# Reshaping a minibinder against a Bacillota UDP-N-acetylglucosamine kinase

Target, the kinase or possibly one domain of it: MKENLMIIVSGAPAAGKTTLSKDLAERFNLPVINKDEIKELLFDTIGVRDEEWGLKLGGASFDITYLFAEKLLQTGKPFIVEGNFDNRYSTKSFLDIRKRYPYKVIQLYCYCEAHILYERFIDRNNSGERHIGHIRPIESFEEYNKNINNREFKLSIENSITIDIDTTDFNTVDFEEIYKIVEKSLALY

Starting minibinder, 66 residues: SDASREEIEASFEALLEEFKGHPKAEKKIRALRKNAAKAPSVDRPLFDMIMKQFRNGLRKQVAAEQ

In silico complex, binder last:
Amino acid sequence: MKENLMIIVSGAPAAGKTTLSKDLAERFNLPVINKDEIKELLFDTIGVRDEEWGLKLGGASFDITYLFAEKLLQTGKPFIVEGNFDNRYSTKSFLDIRKRYPYKVIQLYCYCEAHILYERFIDRNNSGERHIGHIRPIESFEEYNKNINNREFKLSIENSITIDIDTTDFNTVDFEEIYKIVEKSLALY
Amino acid sequence: SDASREEIEASFEALLEEFKGHPKAEKKIRALRKNAAKAPSVDRPLFDMIMKQFRNGLRKQVAAEQ
Repeated sequence: MKENLMIIVSGAPAAGKTTLSKDLAERFNLPVINKDEIKELLFDTIGVRDEEWGLKLGGASFDITYLFAEKLLQTGKPFIVEGNFDNRYSTKSFLDIRKRYPYKVIQLYCYCEAHILYERFIDRNNSGERHIGHIRPIESFEEYNKNINNREFKLSIENSITIDIDTTDFNTVDFEEIYKIVEKSLALY
Repeated sequence: SDASREEIEASFEALLEEFKGHPKAEKKIRALRKNAAKAPSVDRPLFDMIMKQFRNGLRKQVAAEQ
């Protein structure tokens, strides 16, 4: 029987998620739920404080993401959800939604070599363009890498298609293969 | 406690004065000031740490340009 399609774009901060999700959204005319955008709205509404506050607003932004994902599933139309989801928590949340609304998942998991990822993180912090609520002062690669390695950004969602996308060099990413996979899934329903 | 709006603005004015004549640095300072203005409040110790790290990055950038 017909099932909804959810495209999850996952990965660590600076791993290339937004570049990919914007490209797919434009190409396939798909809505995007962007978890960082929601968190930034919360910061803009109620302020930026210490790390504990940032963690609370992060949790809220994930819950709002899941709420809107469920709303879009009610329409039966495909959509993209982008975020730095954590497998320890987010997989359960996505599976809880499945109990109410059947859906098919394509996970596009973006990853990047650790030192290149760190350079991107530092460059973003020093650019002036990053939202002040997302700036986390980090003093070393060792500290950064430990924080990243304590998290699991790839989701273990049952009955899903997962594509690992190495964004270390964006010029080597096979976007045409990604487009074919997405297009095939969209055409089936 | 939160940094006051006056303290935030003074910090950015001090950076603009330190990097006067360095257009790339000035652009980054103005961008961060715009982003900081979006939030109604920013915790003072966090703001100070961000500004310290940002200032150090700008100093390295300017030194490399010379």

The site comprised two stretches of the target, Phe43 to Glu51 and Asn125 to Ile138, each part helix and part loop. The binder's second helix lay along target Ser127 to Arg130, its next loop made backbone hydrogen bonds with target Val48, and its third helix rested against target Asn126, Ile132, Ile135 and Pro137.

All structures and binding effects described here came from computational prediction, not from experiments. Each step changed the working design, meaning the best binder up to that point.

## 1. Positions 28, 32 and 36

The combination p.Lys28Tyr + p.Leu32His + p.Ala36Leu was predicted to bind far worse. In the second helix, Lys28 had leaned on target Ser127, Leu32 had made a backbone hydrogen bond with target Gly128, and Ala36 had grazed target Ile132. The variant could not be placed reliably on the target, so no single change could be blamed.

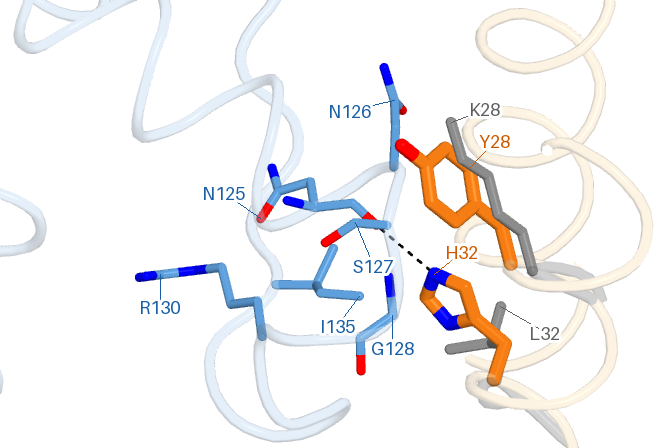
Close-up of p.Leu32His and p.Lys28Tyr near target Ser127 and Gly128, with old side chains gray, new ones orange and target residues blue. Only one of the repeated predictions is pictured each time, with dashes for its possible hydrogen bonds; the text follows the consensus of the predictions, so the two can differ.

## 2. Positions 39, 47 and 49

Predicted binding was weaker with p.Ala39Lys + p.Phe47Ile + p.Met49Trp. Loop residue Ala39 had brushed target Phe43, Asp44 and Val48, while on the third helix Phe47 had grazed target Ile132 and Met49 had met target Pro137. Again the binder's placement was uncertain, leaving no new contacts to interpret.

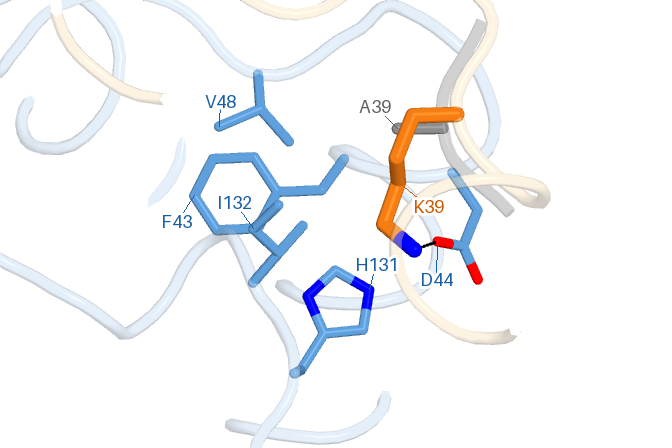
Close-up of p.Ala39Lys with target Phe43, Asp44, Val48 and Ile132.

## 3. Position 57

With p.Gly57Ala, the modelled interface improved. The glycine, in the third helix, had made no consistent contact, whereas alanine reached target Asn126. Binder Met49 also gained target Arg136, and binder Gln53 added a hydrogen bond to the Arg136 backbone and contact with target Ile138. Alanine favors a helix more than glycine does, so it may have steadied this whole segment. The change entered the working design.

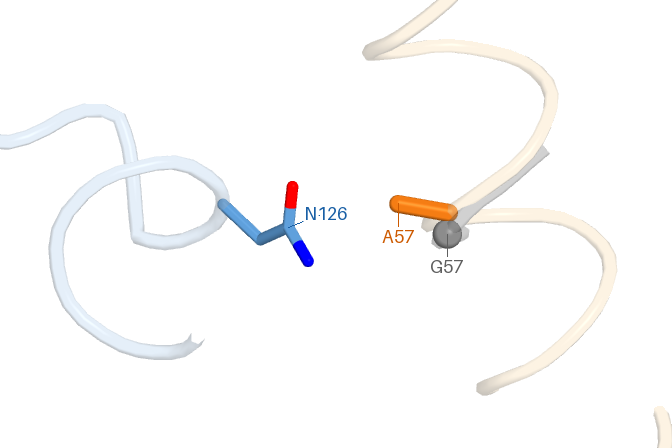
Close-up of p.Gly57Ala with target Asn126.

## 4. Position 50

The change p.Ile50Leu was predicted to weaken binding. Leucine met the same target residues from the third helix, Ile132 and Ile135, but binder Met49 lost target Arg136. The two side chains differ only in branching, suggesting that this hydrophobic patch was sensitive to shape. Ile50 stayed.

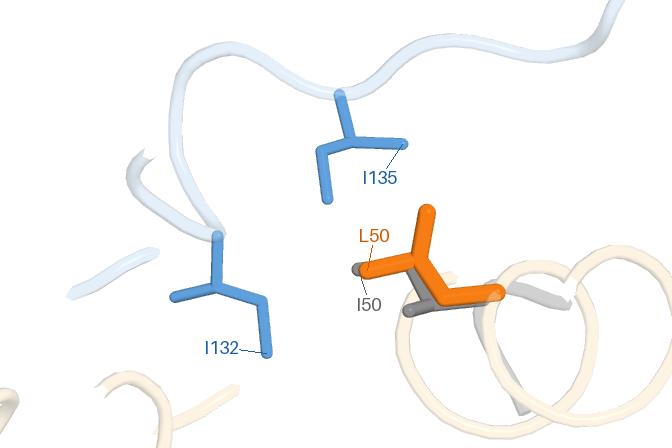
Close-up of p.Ile50Leu with target Ile132 and Ile135.

## 5. Position 53

The binder carrying p.Gln53Val was predicted to bind worse. Glutamine had reached from the third helix to hydrogen-bond with the backbone of target Arg136 and Ile138. Valine touched target Pro137 and Glu139 but has no polar group to make those bonds, which probably explained the decline. Binder Met49 also lost target Arg136.

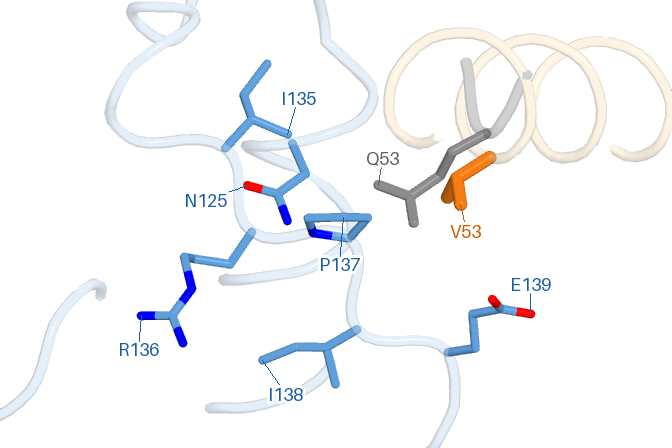
Close-up of p.Gln53Val with target Arg136, Pro137, Ile138 and Glu139.

## 6. Positions 32, 39 and 41

The modelled interface deteriorated with p.Leu32Ala + p.Ala39Val + p.Ser41Ala. Both new alanines kept their backbone bonds, to target Gly128 and Val48 respectively, and Val39 nestled against target Phe43, Val48 and Ile132. The third helix gained contact from Leu46 to target Pro137, but Ile50 lost target Ile132, and Met49 and Gln53 lost their links to target Arg136. This step alone could not assign the cost.

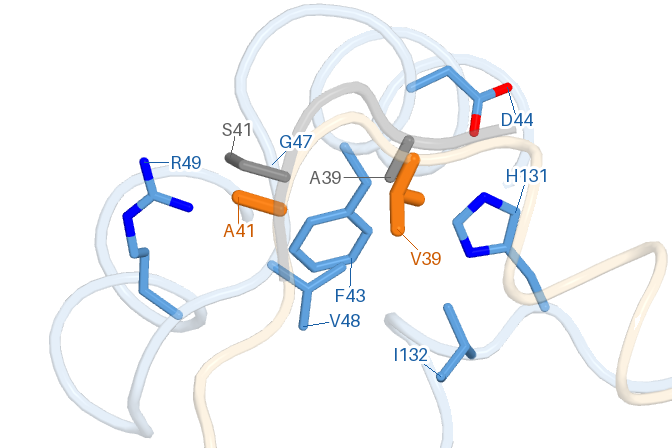
Close-up of p.Ala39Val and p.Ser41Ala with target Phe43, Val48, Arg49 and Ile132.

## 7. Position 36

On its own, p.Ala36Leu was predicted to diminish binding. Leucine pressed against target Ile132, which alanine had only grazed. Binder Leu46 gained target Val48, while binder Ile50 lost Ile132. The larger residue may have crowded the space between the binder's helices and the target, so alanine remained.

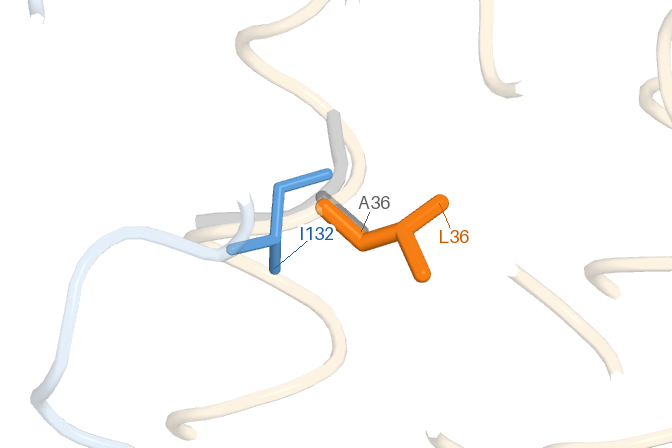
Close-up of p.Ala36Leu with target Ile132.

## 8. Position 47

Predicted binding was essentially unchanged by p.Phe47Ala. The ring's faint contact with target Ile132 disappeared, suggesting that it had contributed little. As in step 7, binder Leu46 gained target Val48 and binder Ile50 lost target Ile132, so that exchange alone could not explain the earlier decline. The working design kept Phe47.

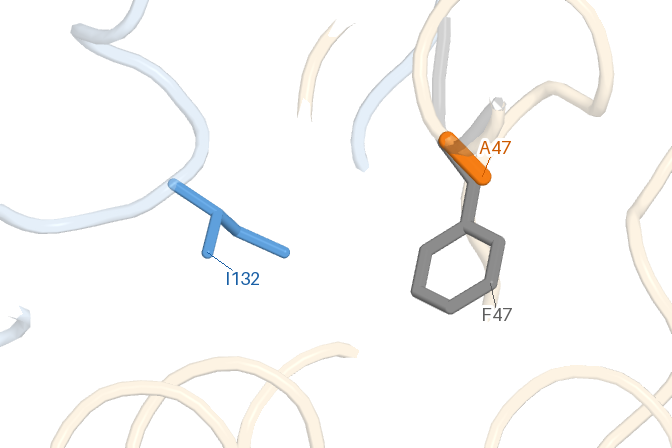
Close-up of p.Phe47Ala with target Ile132.

## 9. Position 39

By itself, p.Ala39Val was predicted to boost binding. Where alanine had made only glancing contacts, valine settled against target Phe43, Val48 and Ile132, apparently filling a small hydrophobic hollow between the two stretches of the site. It was carried forward. The decline in step 6 therefore pointed to the alanines at 32 and 41, or to the combination.

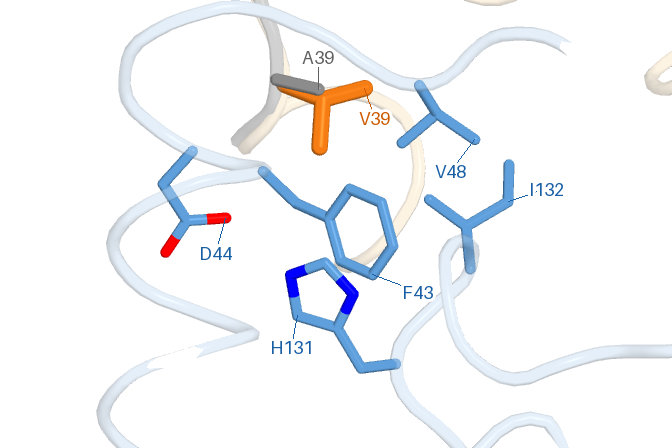
Close-up of p.Ala39Val with target Phe43, Val48 and Ile132.

## 10. Positions 31, 42 and 46

Predicted binding was much weaker with p.Ala31Met + p.Val42Ala + p.Leu46Phe. Met31 extended alanine's contact with target Gly128 to Glu129, and Phe46 lay against target Val48 and Arg49, which leucine had only brushed. Ala42, however, gave up most of valine's contact with Val48. Binder Asn35 lost its bond to target Arg130, Val39 lost target Phe43, and Met49 lost target Arg136. Either added bulk or the trimmed loop residue could have been responsible.

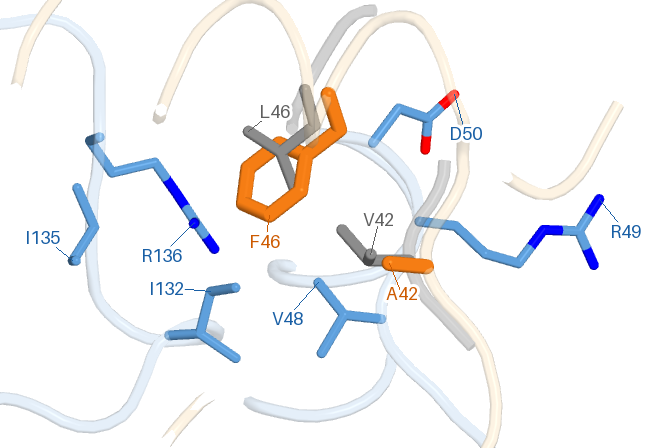
Close-up of p.Leu46Phe and p.Val42Ala with target Val48, Arg49 and Ile135.

## 11. Position 41

The change p.Ser41Thr left predicted binding about the same. This loop residue held target Val48 through a bond between backbones, which threonine preserved. Its extra methyl group brought no evident benefit, and serine was retained.

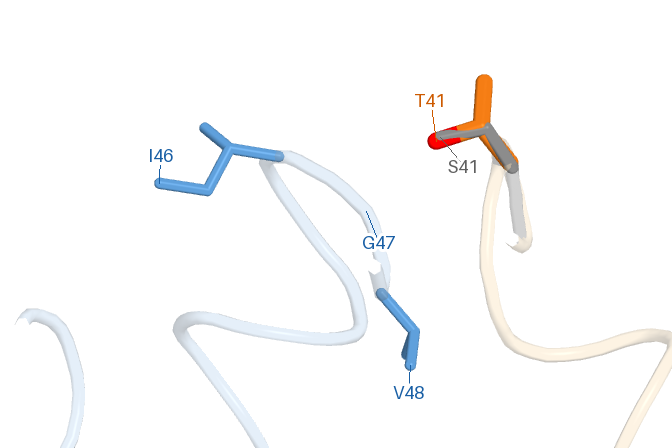
Close-up of p.Ser41Thr with target Ile46, Gly47 and Val48.

## 12. Position 39

With p.Val39Ile, the modelled interface deteriorated sharply. Isoleucine kept target Val48 and Ile132 but lost Phe43, and contacts shifted widely. Binder Leu32, Val42 and Asp43 gained interactions, while Pro40, Met49 and Ile50 lost target Thr45, Arg136 and Ile132, respectively. One extra carbon seemed to overfill the hollow that valine had suited.

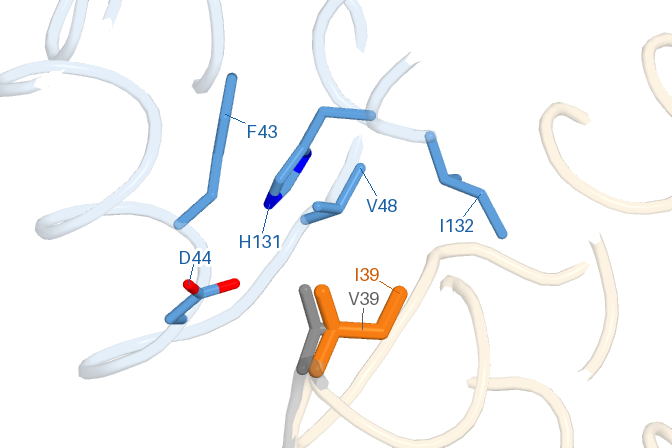
Close-up of p.Val39Ile with target Phe43, Val48 and Ile132.

## 13. Position 53

Introducing p.Gln53Trp was predicted to weaken binding. Tryptophan lay against target Ile122, Asn125, Asn126 and Pro137, but glutamine's hydrogen bonds to the target backbone were gone. Binder Met49 and Ile50 also lost target Arg136 and Ile132. Together with valine's result, this suggested that hydrophobic contact, small or large, was a poor substitute for those bonds.

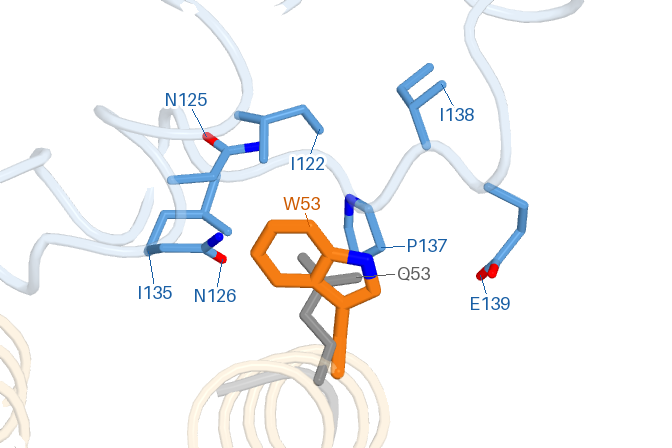
Close-up of p.Gln53Trp with target Ile122, Asn125, Asn126 and Pro137.

## 14. Position 43

The p.Asp43Leu variant was predicted to bind far worse. This loop aspartate had made a backbone bond with target Val48 and lain against target Arg49. With leucine, no dependable bound arrangement emerged. The carboxylate may have complemented the arginine's charge or shaped the binder's loop, but the contacts could not settle this.

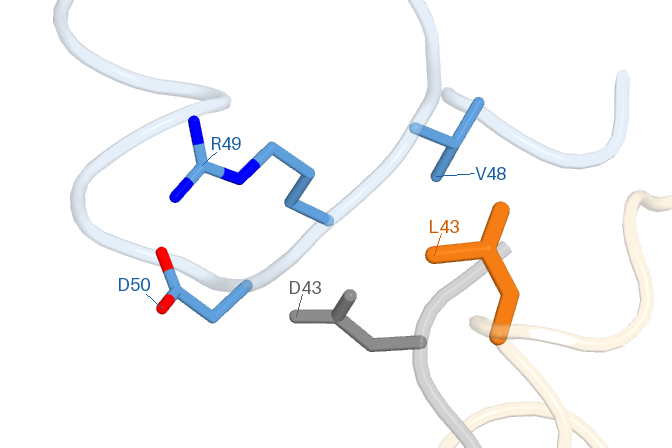
Close-up of p.Asp43Leu with target Val48, Arg49 and Asp50.

## 15. Positions 38, 40 and 46

Predicted binding was stronger with p.Lys38Tyr + p.Pro40Lys + p.Leu46Arg. In the loop, Tyr38 kept lysine's contact with target Asp44. Lys40 traded proline's contacts along target Asp44 to Gly47 for a backbone bond with Asp44, plausibly using the amide hydrogen that proline lacks. On the third helix, where leucine had made only light contact, Arg46 lay along target Arg49, formed a salt bridge with target Glu51 and hydrogen-bonded to the backbone of target Ile135.

Elsewhere, binder Asp2 regained a salt bridge with target Arg49, Leu32 closed against target Gly128, and Asn35 exchanged its bonds to target Glu129 and Arg130 for packing against Arg130. Val39 lost target Phe43, so that contact was evidently dispensable. The new polar links offered a plausible explanation, though no change was tested alone. All three were kept.

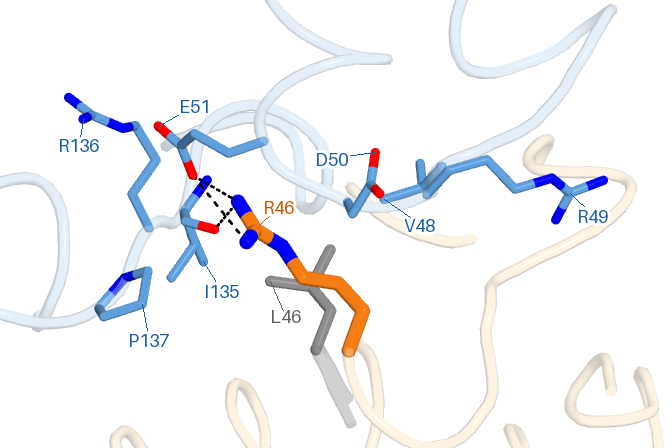
Close-up of p.Leu46Arg with target Arg49, Glu51 and Ile135.

## The final design

The best design combined p.Lys38Tyr + p.Ala39Val + p.Pro40Lys + p.Leu46Arg + p.Gly57Ala. It was predicted to bind far better than the starting design, with a confidently modelled interface.

Final sequence: SDASREEIEASFEALLEEFKGHPKAEKKIRALRKNAAYVKSVDRPRFDMIMKQFRNALRKQVAAEQ

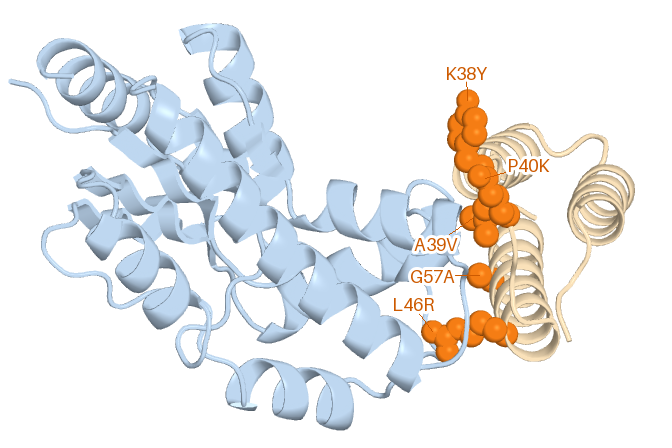
The whole final complex, with the target pale blue, the binder pale orange and the side chains that differ from the start as orange spheres.

## What this target wants

The predictions favored a binder that hydrogen-bonded to the target's exposed backbone: Leu32 and Asn35 to target Gly128, Ser41 and Asp43 to target Val48, and Gln53 to target Arg136 and Ile138. Position 53 was best served by glutamine's long polar side chain, and position 43 by aspartate near target Arg49.

Around target Val48, Ile132 and Ile135, they favored closely sized hydrophobic residues, with alanine at binder position 36, valine at 39 and isoleucine at 50. Alanine at 57, against target Asn126, was preferred to glycine. Arginine at 46, facing target Glu51, was supported only in company with Tyr38 and Lys40.

The modelled interface tolerated threonine at 41 and alanine at 47. The changes to avoid, on these predictions, were extra bulk at 36, anything larger than valine at 39, altered branching at 50, and hydrophobic replacements for Asp43 or Gln53.